# An antibody Fv against a DUF1292 domain-containing protein

The target is a DUF1292 domain-containing protein from Clostridiaceae.

Target sequence: MKDKIYSFRNENGDLLSYIVKEQLSVNSNDYIIMTPEKNKSKIEVYKYNYDEDNEALELVDDEKTIKMLKTISKVM

Starting Fv, numbered sequentially along each chain: VH: EVQLVESGGGLVQPGGSLRLSCVASGLTFDDDLISWVRQAPGKGLEWVSAIDVYTGSTYYSDSVKGRFTISRDSSMNTLYLQMDSLRVEDTAVYFCARHGGYETDDTIEIQGYLEYWGQGTLVTVSS VL: QSVVTQPPSVSAAPGQKVTISCSGGSFGSSSGFVSWYQQLPGTAPKLLIYDTSKRPSGIPDRFSGSKSGTSATLDITGLQTGDEADYYCGTFLIFSLRMVFGGGTKLTVL

Modelled complex:
């Protein structure tokens, strides 16, 4: 199975590329677990927000949320 | 030479059903993301639905969710859009379009732009 | 309903330049990719610009795209009567896998 790379440009035009490992919905919050393409050992968790045909990712660094997601995730 | 050909459009009454086909030539649908896009007469483009052909995952706009179903044929060169509970506002030319991307031995990047477009098929919903 | 805004029409004489704007929240928040499509009368749309500023093979360099903040622009120089068409910008929401199009701009070459 081939990895799916999702890329996006930030407001400065920098290309950011990630391998999406898992998507979870928990208590009406959507989370995306992914690794940077250039550092596949690093797992990052993002909260996905969708509003008015915009989507945004916010890095999750809250320890309580990370611990909760580890009990549910297949990849953390 | 890549071509996408839509078919199955026609006149149907409100509440009716219709199935559109999108047939590829010059390629097969393999690791592609394919969308249906519609355009009501005199109006702009509206994204309708997409399928990730490799995973089988499907996506729908809110305006059609629960009424339309995108699917693929086992031959991997034909996609379908099953349209149920049709409404007058579904009247449009429906285009099949393939998203651009790249592929290596180990990776696929899904990109957002629509690289190849069919010529469209007209659906008219009228009593 | 699109939150991506384009002027409904623009016009210029042959040989002149036009700029078509495309603005909305999508361009500053998620994918950042902007694409542009040309739709000649009675035809299907055709990809004109991808990744904000890149041209596919066969598109002349008098078509150019750029982005600043939440606004993208398509510049067309050396206008020809054959450029008379509708132009759409688009962006892609990479995690919901849906396209968002602008409302379209009708270009008239006078």
């Amino acid at each position: 199975m081939k990895d799916k790379i999702y890329s996006f440009r930030n407001e400065n035009g920098d290309l950011l590329s990630y391998i999406v490992k898992e998507q979870l919905s928990v208590n009406s919050n959507d989370y995306i677990i992914m690794t940077p393409e250039k550092n596949k050992s690093k797992i990052e968790v993002y909260k996905y927000n969708y509003d008015e045909d915009n989507e945004a990712l916010e890095l999750v660094d809250d320890e309580k949320t990370i611990k909760m997601l580890k009990t549910i995730s297949k990849v953390m | 030479e890549v071509q996408l050909v839509e078919s199955g459009g026609g006149l149907v009454q409100p509440g009716g059903s219709l199935r559109l086909s999108c047939v590829a030539s010059g390629l097969t649908f393999d690791d592609d993301l394919i969308s249906w896009v519609r355009q009501a007469p005199g109006k702009g483009l509206e994204w309708v639905s997409a399928i990730d052909v490799y995973t089988g995952s499907t996506y729908y706009s809110d305006s059609v969710k629960g009424r339309f179903t995108i699917s693929r044929d086992s031959s991997m060169n034909t996609l379908y859009l099953q349209m149920d509970s049709l409404r007058v506002e579904d009247t449009a030319v429906y285009f099949c379009a393939r998203h651009g991307g790249y592929e290596t031995d180990d990776t696929i990047e899904i990109q957002g732009y629509l690289e190849y477009w069919g010529q469209g098929t007209l659906v008219t919903v009228s009593s | 309903q699109s939150v991506v805004t384009q002027p409904p029409s623009v016009s210029a004489a042959p040989g002149q330049k036009v700029t078509i704007s495309c603005s909305g929240g999508s361009f500053g928040s998620s994918s950042g990719f902007v694409s542009w499509y040309q739709q000649l009368p009675g035809t299907a749309p055709k990809l004109l610009i991808y990744d904000t500023s890149k041209r596919p093979s066969g598109i002349p360099d008098r078509f150019s795209g750029s982005k600043s903040g939440t606004s993208a622009t398509l510049d067309i120089t050396g206008l020809q009567t054959g450029d008379e068409a509708d132009y759409y910008c688009g962006t892609f929401l990479i995690f919901s896998l849906r396209m968002v199009f602008g409302g379209g701009t009708k270009l008239t070459v006078l």

All structures and binding changes described here come from computation, and none has been observed in an experiment.

## CDR-H3 and the target's N-terminus

H:I108→E is predicted to diminish binding relative to the starting design, the initial baseline. (H: and L: mark the binder's heavy and light chains; unprefixed residues are the target's.) The isoleucine packs against K2, and its backbone hydrogen-bonds to those of D3 and I5, as paired strands do. The variant cannot be placed reliably, but a carboxylate beside acidic D3 may be a poor substitute for nonpolar packing.

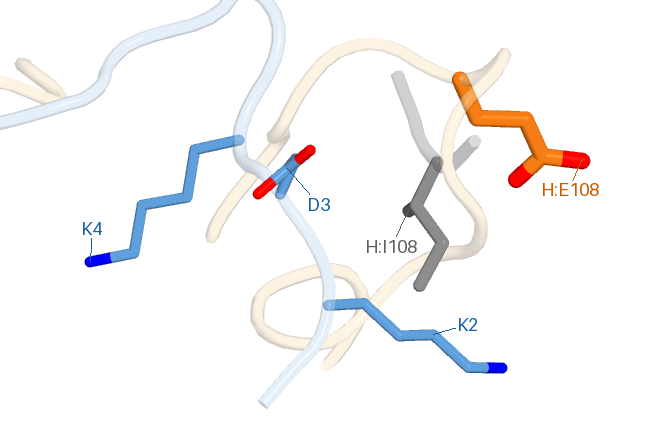
H:I108→E beside K2, D3 and K4, with the old side chain gray, the new one orange and target residues blue. These views use one predicted model apiece and draw its polar contacts as dashes; the discussion ignores those that don't recur across predictions.

H:D105→A + H:I108→P is predicted to bind more weakly. H:D105 only grazes K2 in the baseline, and the variant's pose is uncertain. Proline lacks an amide hydrogen and could disrupt the pairing with D3 and I5, though the alanine may also contribute.

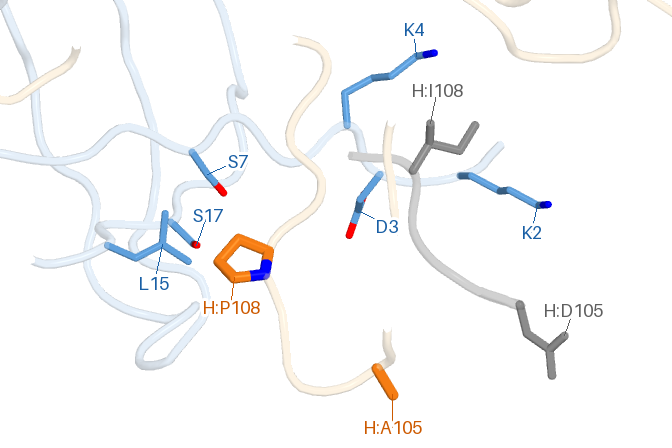
H:D105→A + H:I108→P laid onto the baseline pose, with K2, D3, K4, S7, L15 and S17.

## CDR-L1, CDR-L3 and CDR-H3

L:S26→Q + L:S96→H leaves predicted binding about the same. In the baseline, L:S26 in CDR-L1 hydrogen-bonds to N54 and the D53 backbone, while the backbone of L:S96 in CDR-L3 bonds to E55. No dependable pose emerges to explain why replacing both matters so little, and neither mutation is kept.

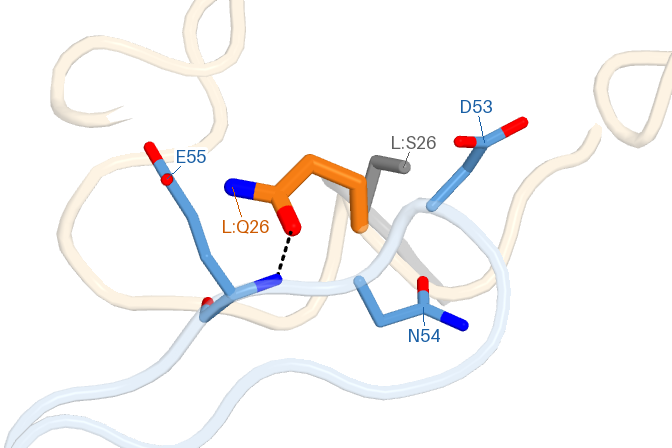
L:S26→Q near D53, N54 and E55.

H:I108→Y is predicted to boost binding and becomes the baseline. The backbone bonds to D3 and I5 survive, while the side chain now packs on D3 and K4 instead of K2. Elsewhere, L:I94 gains contact with S7. Together with the glutamate and proline variants, this suggests that the position suits a large, uncharged side chain that can cover the target strand while preserving the pairing.

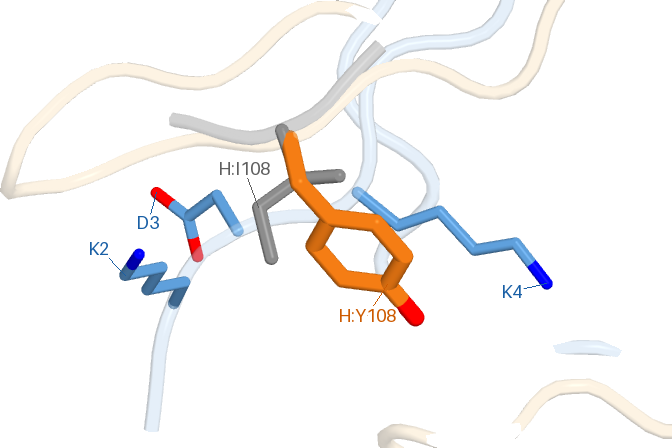
H:I108→Y alongside K2, D3 and K4.

For L:F95→A + L:L97→F, predicted binding is much weaker. L:F95 in CDR-L3 normally nestles among Y6, I32, M34, Y48 and L57, with its backbone bonded to E55, whereas L:L97 merely brushes K4. The variant has no trustworthy pose. Emptying that hydrophobic pocket is the likelier cause, although the added ring at L:97 is not tested alone.

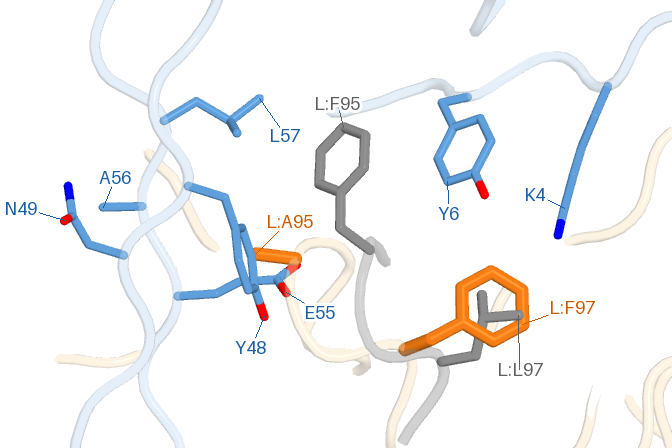
L:F95→A + L:L97→F laid onto the baseline pose, with K4, Y6, Y48, N49, E55, A56 and L57.

L:F92→N makes little difference to predicted binding and is not kept. The phenylalanine hardly reaches E55, and asparagine finds no lasting partner, consistent with a peripheral CDR-L3 position. Farther away, H:D31 and H:Y54 lose their hold on K2, H:T107 packs on D3, and H:D62 meets the like-charged D53, all with no clear net effect.

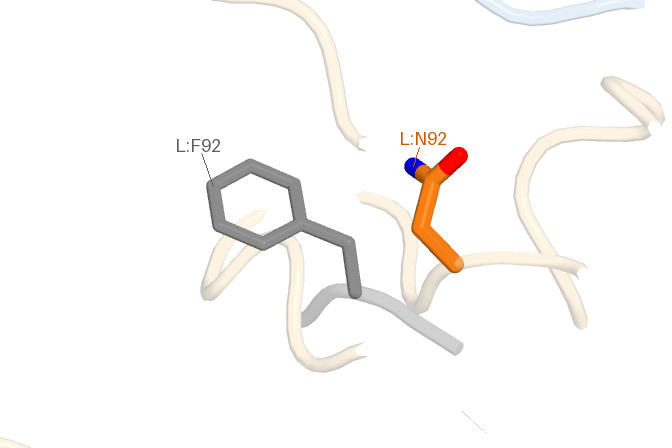
L:F92→N, with no target residue close enough to be drawn.

H:T107→S + L:S96→R is predicted to bind far more tightly, and both mutations enter the baseline. In CDR-H3, serine keeps threonine's contact with I5 and adds D3. L:S96 only skims Y48 and E55, but arginine is long enough to hydrogen-bond to Y48 and pack on Y50. Nearby, L:R98 forms a salt bridge with D53, while L:F33 trades S7 for R9 and L:I94 leaves S7. Positive charge plausibly suits the acidic stretch from D51 to E55, but the gain cannot be assigned to either mutation alone.

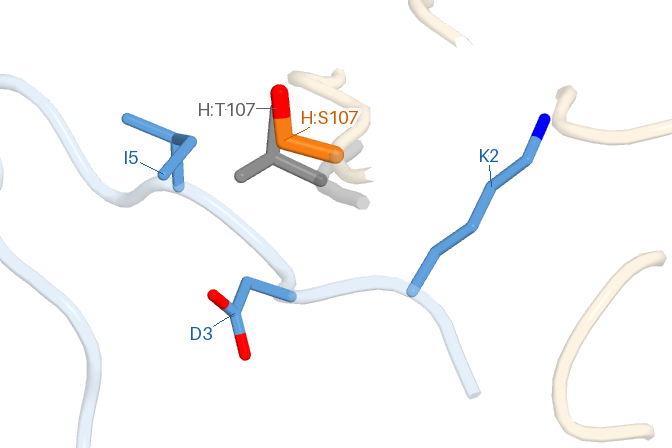
H:T107→S next to K2, D3 and I5.

## The surroundings of E55, K2 and R9

L:S29→D + L:S31→D is predicted to diminish binding. In CDR-L1, L:S29 hydrogen-bonds to the E55 backbone and rests on A56, whereas the aspartate makes no stable contact. At L:31, a faint touch on F8 and E55 gives way to packing on R9, without a salt bridge. Both the lost bond and extra negative charge near an acidic surface could be responsible.

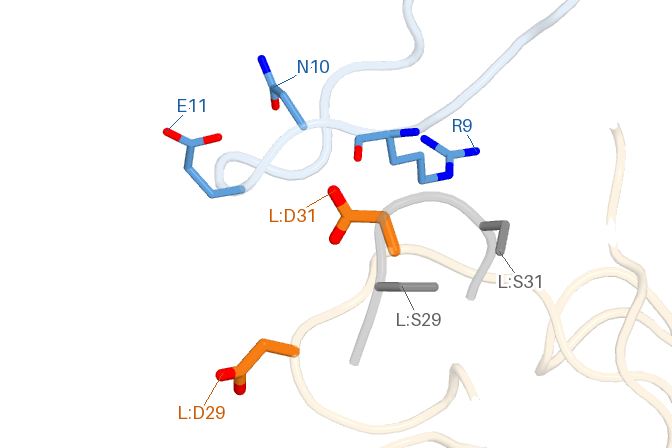
L:S29→D + L:S31→D near R9, N10 and E11, with the baseline binder laid onto the new pose.

With H:Y54→A, predicted binding is essentially unchanged, and the baseline stays. This CDR-H2 tyrosine packs on M1 and K2 and hydrogen-bonds to the K2 backbone; alanine just grazes M1. The tyrosine's contacts apparently add little, perhaps because a chain terminus is mobile and exposed to solvent.

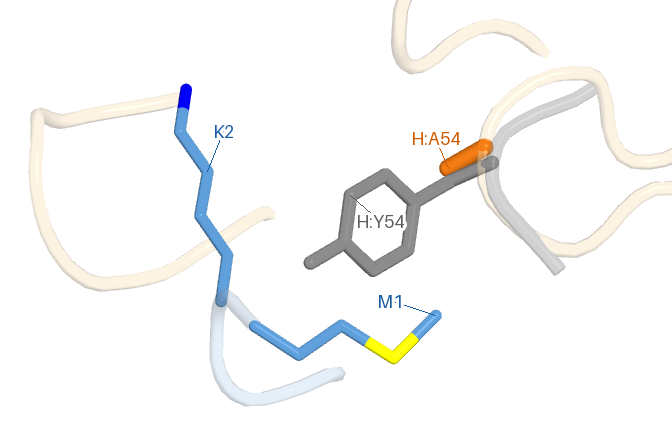
H:Y54→A beside M1 and K2.

L:I94→K is predicted to bind more weakly. Lysine keeps the CDR-L3 backbone bond to E55 but exchanges packing on F8 for packing on Y6 and a hydrogen bond to the S7 backbone. H:E109 also gains a bond to that backbone, while the salt bridge between H:D52 and K4 disappears. The new polar contacts seem not to repay these losses, suggesting that a nonpolar side chain fits better against F8.

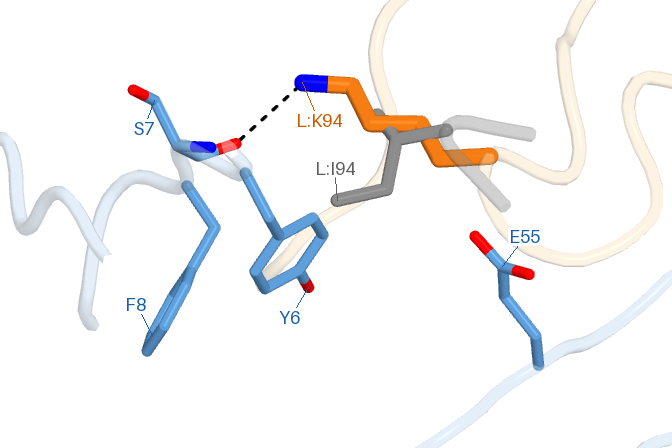
L:I94→K among Y6, S7, F8 and E55.

H:T104→E + L:D51→Y is predicted to diminish binding sharply. The backbone of H:104 in CDR-H3 bonds to K2 with either side chain, and H:I110 gains packing on K4. In CDR-L2, however, L:D51 forms a salt bridge with R9, which tyrosine scarcely reaches. Losing that charge pair is the most visible explanation, though the glutamate may carry a cost too.

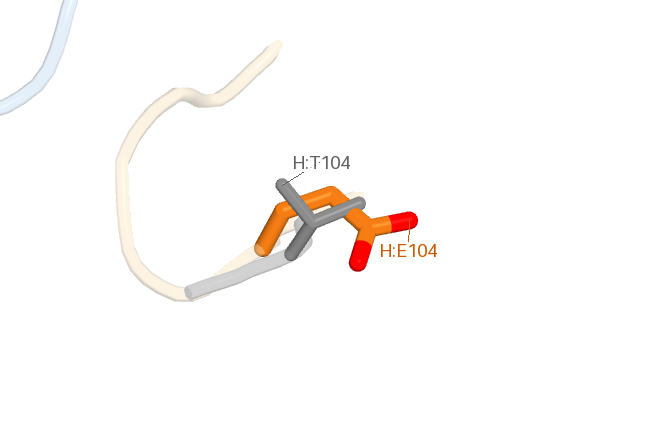
H:T104→E, with no target residue close enough to be drawn.

The variant L:S31→Y + L:R96→Y is predicted to bind much more weakly. L:Y31 packs on F8 and L57, improving on serine's marginal contact. L:Y96 packs on Y48 and hydrogen-bonds to D30, but gives up arginine's charge, its bond to Y48 and its packing on Y50. L:F95 loses Y6 and its backbone bond to E55, and L:L93 leaves D53. Despite a new backbone bond between H:I110 and I5, the added rings appear to unsettle CDR-L3.

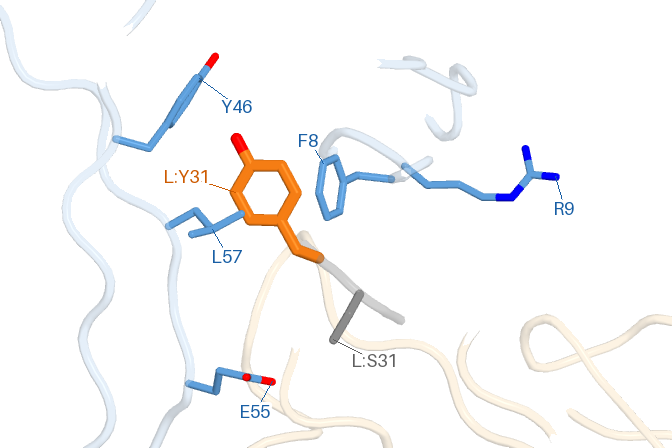
L:S31→Y near F8, R9, Y46, E55 and L57.

## CDR-L3 and the heavy-chain loops

H:Y54→W + L:L93→Q brings a large predicted drop in binding. Tryptophan still packs on M1 and K2 but lacks tyrosine's hydrogen bond. L:L93 lies against D53 and E55; glutamine keeps E55 and bonds to the backbones of D51, E52 and N54. Meanwhile, L:F95 loses its bond to E55, L:R96 its bond to Y48, and L:R98 its salt bridge with D53. Since H:54 tolerates alanine, disruption of CDR-L3 is the stronger suspect, although a bulky tryptophan could behave differently.

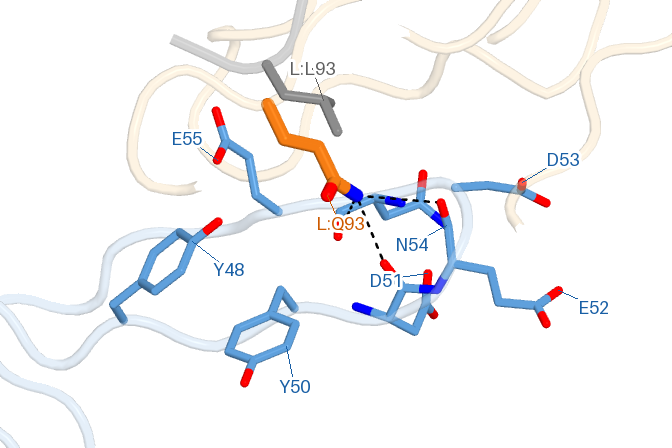
L:L93→Q beside Y48 and the stretch from Y50 to E55.

H:D52→E + H:S107→P is predicted to diminish binding. The longer acid in CDR-H2 retains the salt bridge with K4, and proline packs on D3 and I5 as serine does. L:F33 regains S7, but the backbone bond between H:D106 and D3 is lost. Proline may constrain its neighbor and fray the strand pairing, though the mutations are not tested separately.

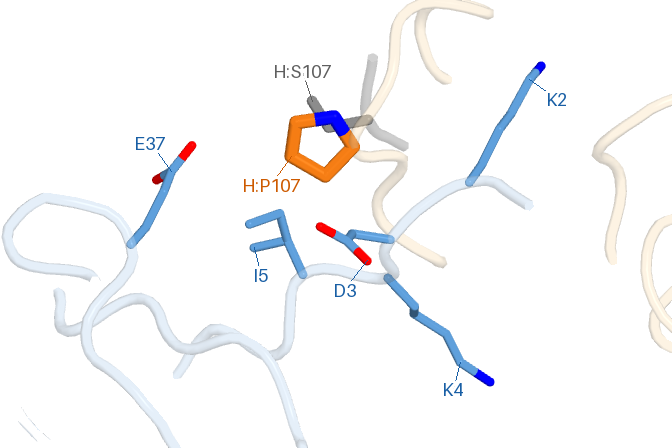
H:S107→P with K2, D3, K4, I5 and E37.

With L:F92→L + L:F95→R, the Fv is predicted to bind far more weakly. The variant's position on the target is unresolved. L:F92 has minimal contact with E55 and tolerates asparagine, so suspicion falls on placing a charge in the hydrophobic pocket that L:F95 fills. Both variants lacking this ring fare much worse, although each carries a second mutation.

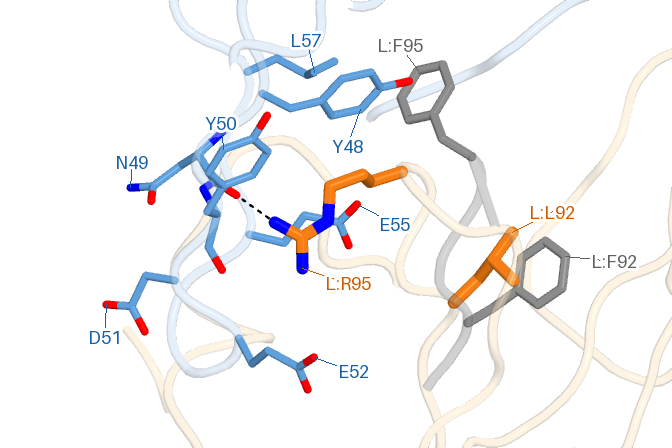
L:F92→L + L:F95→R near Y48, N49, Y50, D51, E52, E55 and L57.

H:D31→Y + L:L97→Q is predicted to boost binding, and both mutations join the baseline. In CDR-H1, tyrosine gives up the salt bridge with K2 but still packs against it, plausibly along the lysine's hydrocarbon stem. Glutamine turns leucine's slight touch on K4 into a hydrogen bond, its amide suiting the charged tip. The H:D105 backbone also bonds to K2, and L:F95 adds V20 to its packing. How the benefit divides between the mutations is unknown.

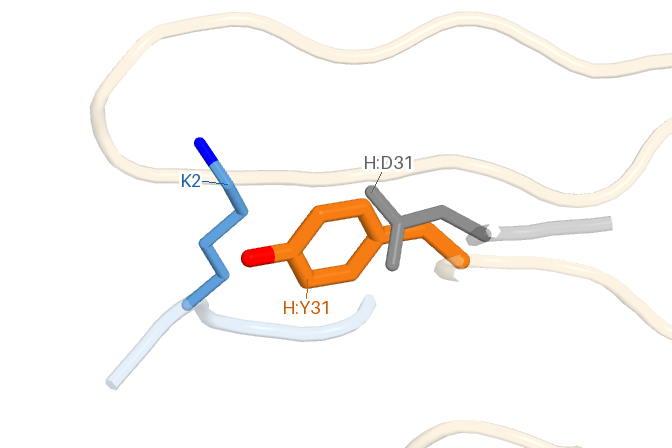
H:D31→Y next to K2.

## The whole interface

The best design carries H:D31→Y + H:T107→S + H:I108→Y + L:S96→R + L:L97→Q. It has a confidently modelled interface and is predicted to bind far more tightly than the starting Fv.

Final sequence: VH: EVQLVESGGGLVQPGGSLRLSCVASGLTFDYDLISWVRQAPGKGLEWVSAIDVYTGSTYYSDSVKGRFTISRDSSMNTLYLQMDSLRVEDTAVYFCARHGGYETDDSYEIQGYLEYWGQGTLVTVSS VL: QSVVTQPPSVSAAPGQKVTISCSGGSFGSSSGFVSWYQQLPGTAPKLLIYDTSKRPSGIPDRFSGSKSGTSATLDITGLQTGDEADYYCGTFLIFRQRMVFGGGTKLTVL

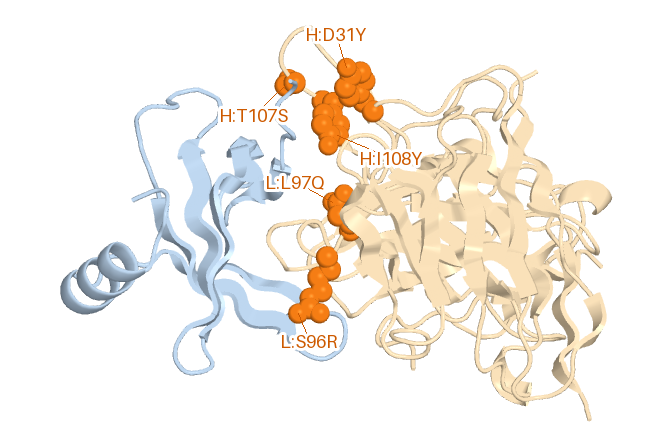
The final complex, with the target pale blue, the binder pale orange and side chains that differ from the start shown as orange spheres.

Along the target's N-terminal stretch, the predictions favor backbone pairing of CDR-H3 with D3 and I5. Tyrosine is the best side chain tried at H:108, and serine at H:107 is compatible with the pairing. K4 is served by an acid at H:52 and a polar amide at L:97. K2 does not appear to need a salt bridge from H:31 or a ring at H:54.

On the light-chain side, the predictions favor phenylalanine at L:95 in the pocket of Y6, F8, V20, I32, M34, Y48 and L57, flanked by nonpolar L:I94 and L:L93. Arginines at L:96 and L:98 suit Y48, Y50 and acidic D53, and an acid at L:51 complements R9. Several of these preferences rest on paired mutations and remain inferences.

The predictions argue against proline at H:107 or H:108, glutamate at H:108, a small or charged residue at L:95, lysine at L:94, and aspartates at L:29 and L:31 together. They also disfavor new contacts that come at the expense of CDR-L3's hold on Y48, D53 and E55.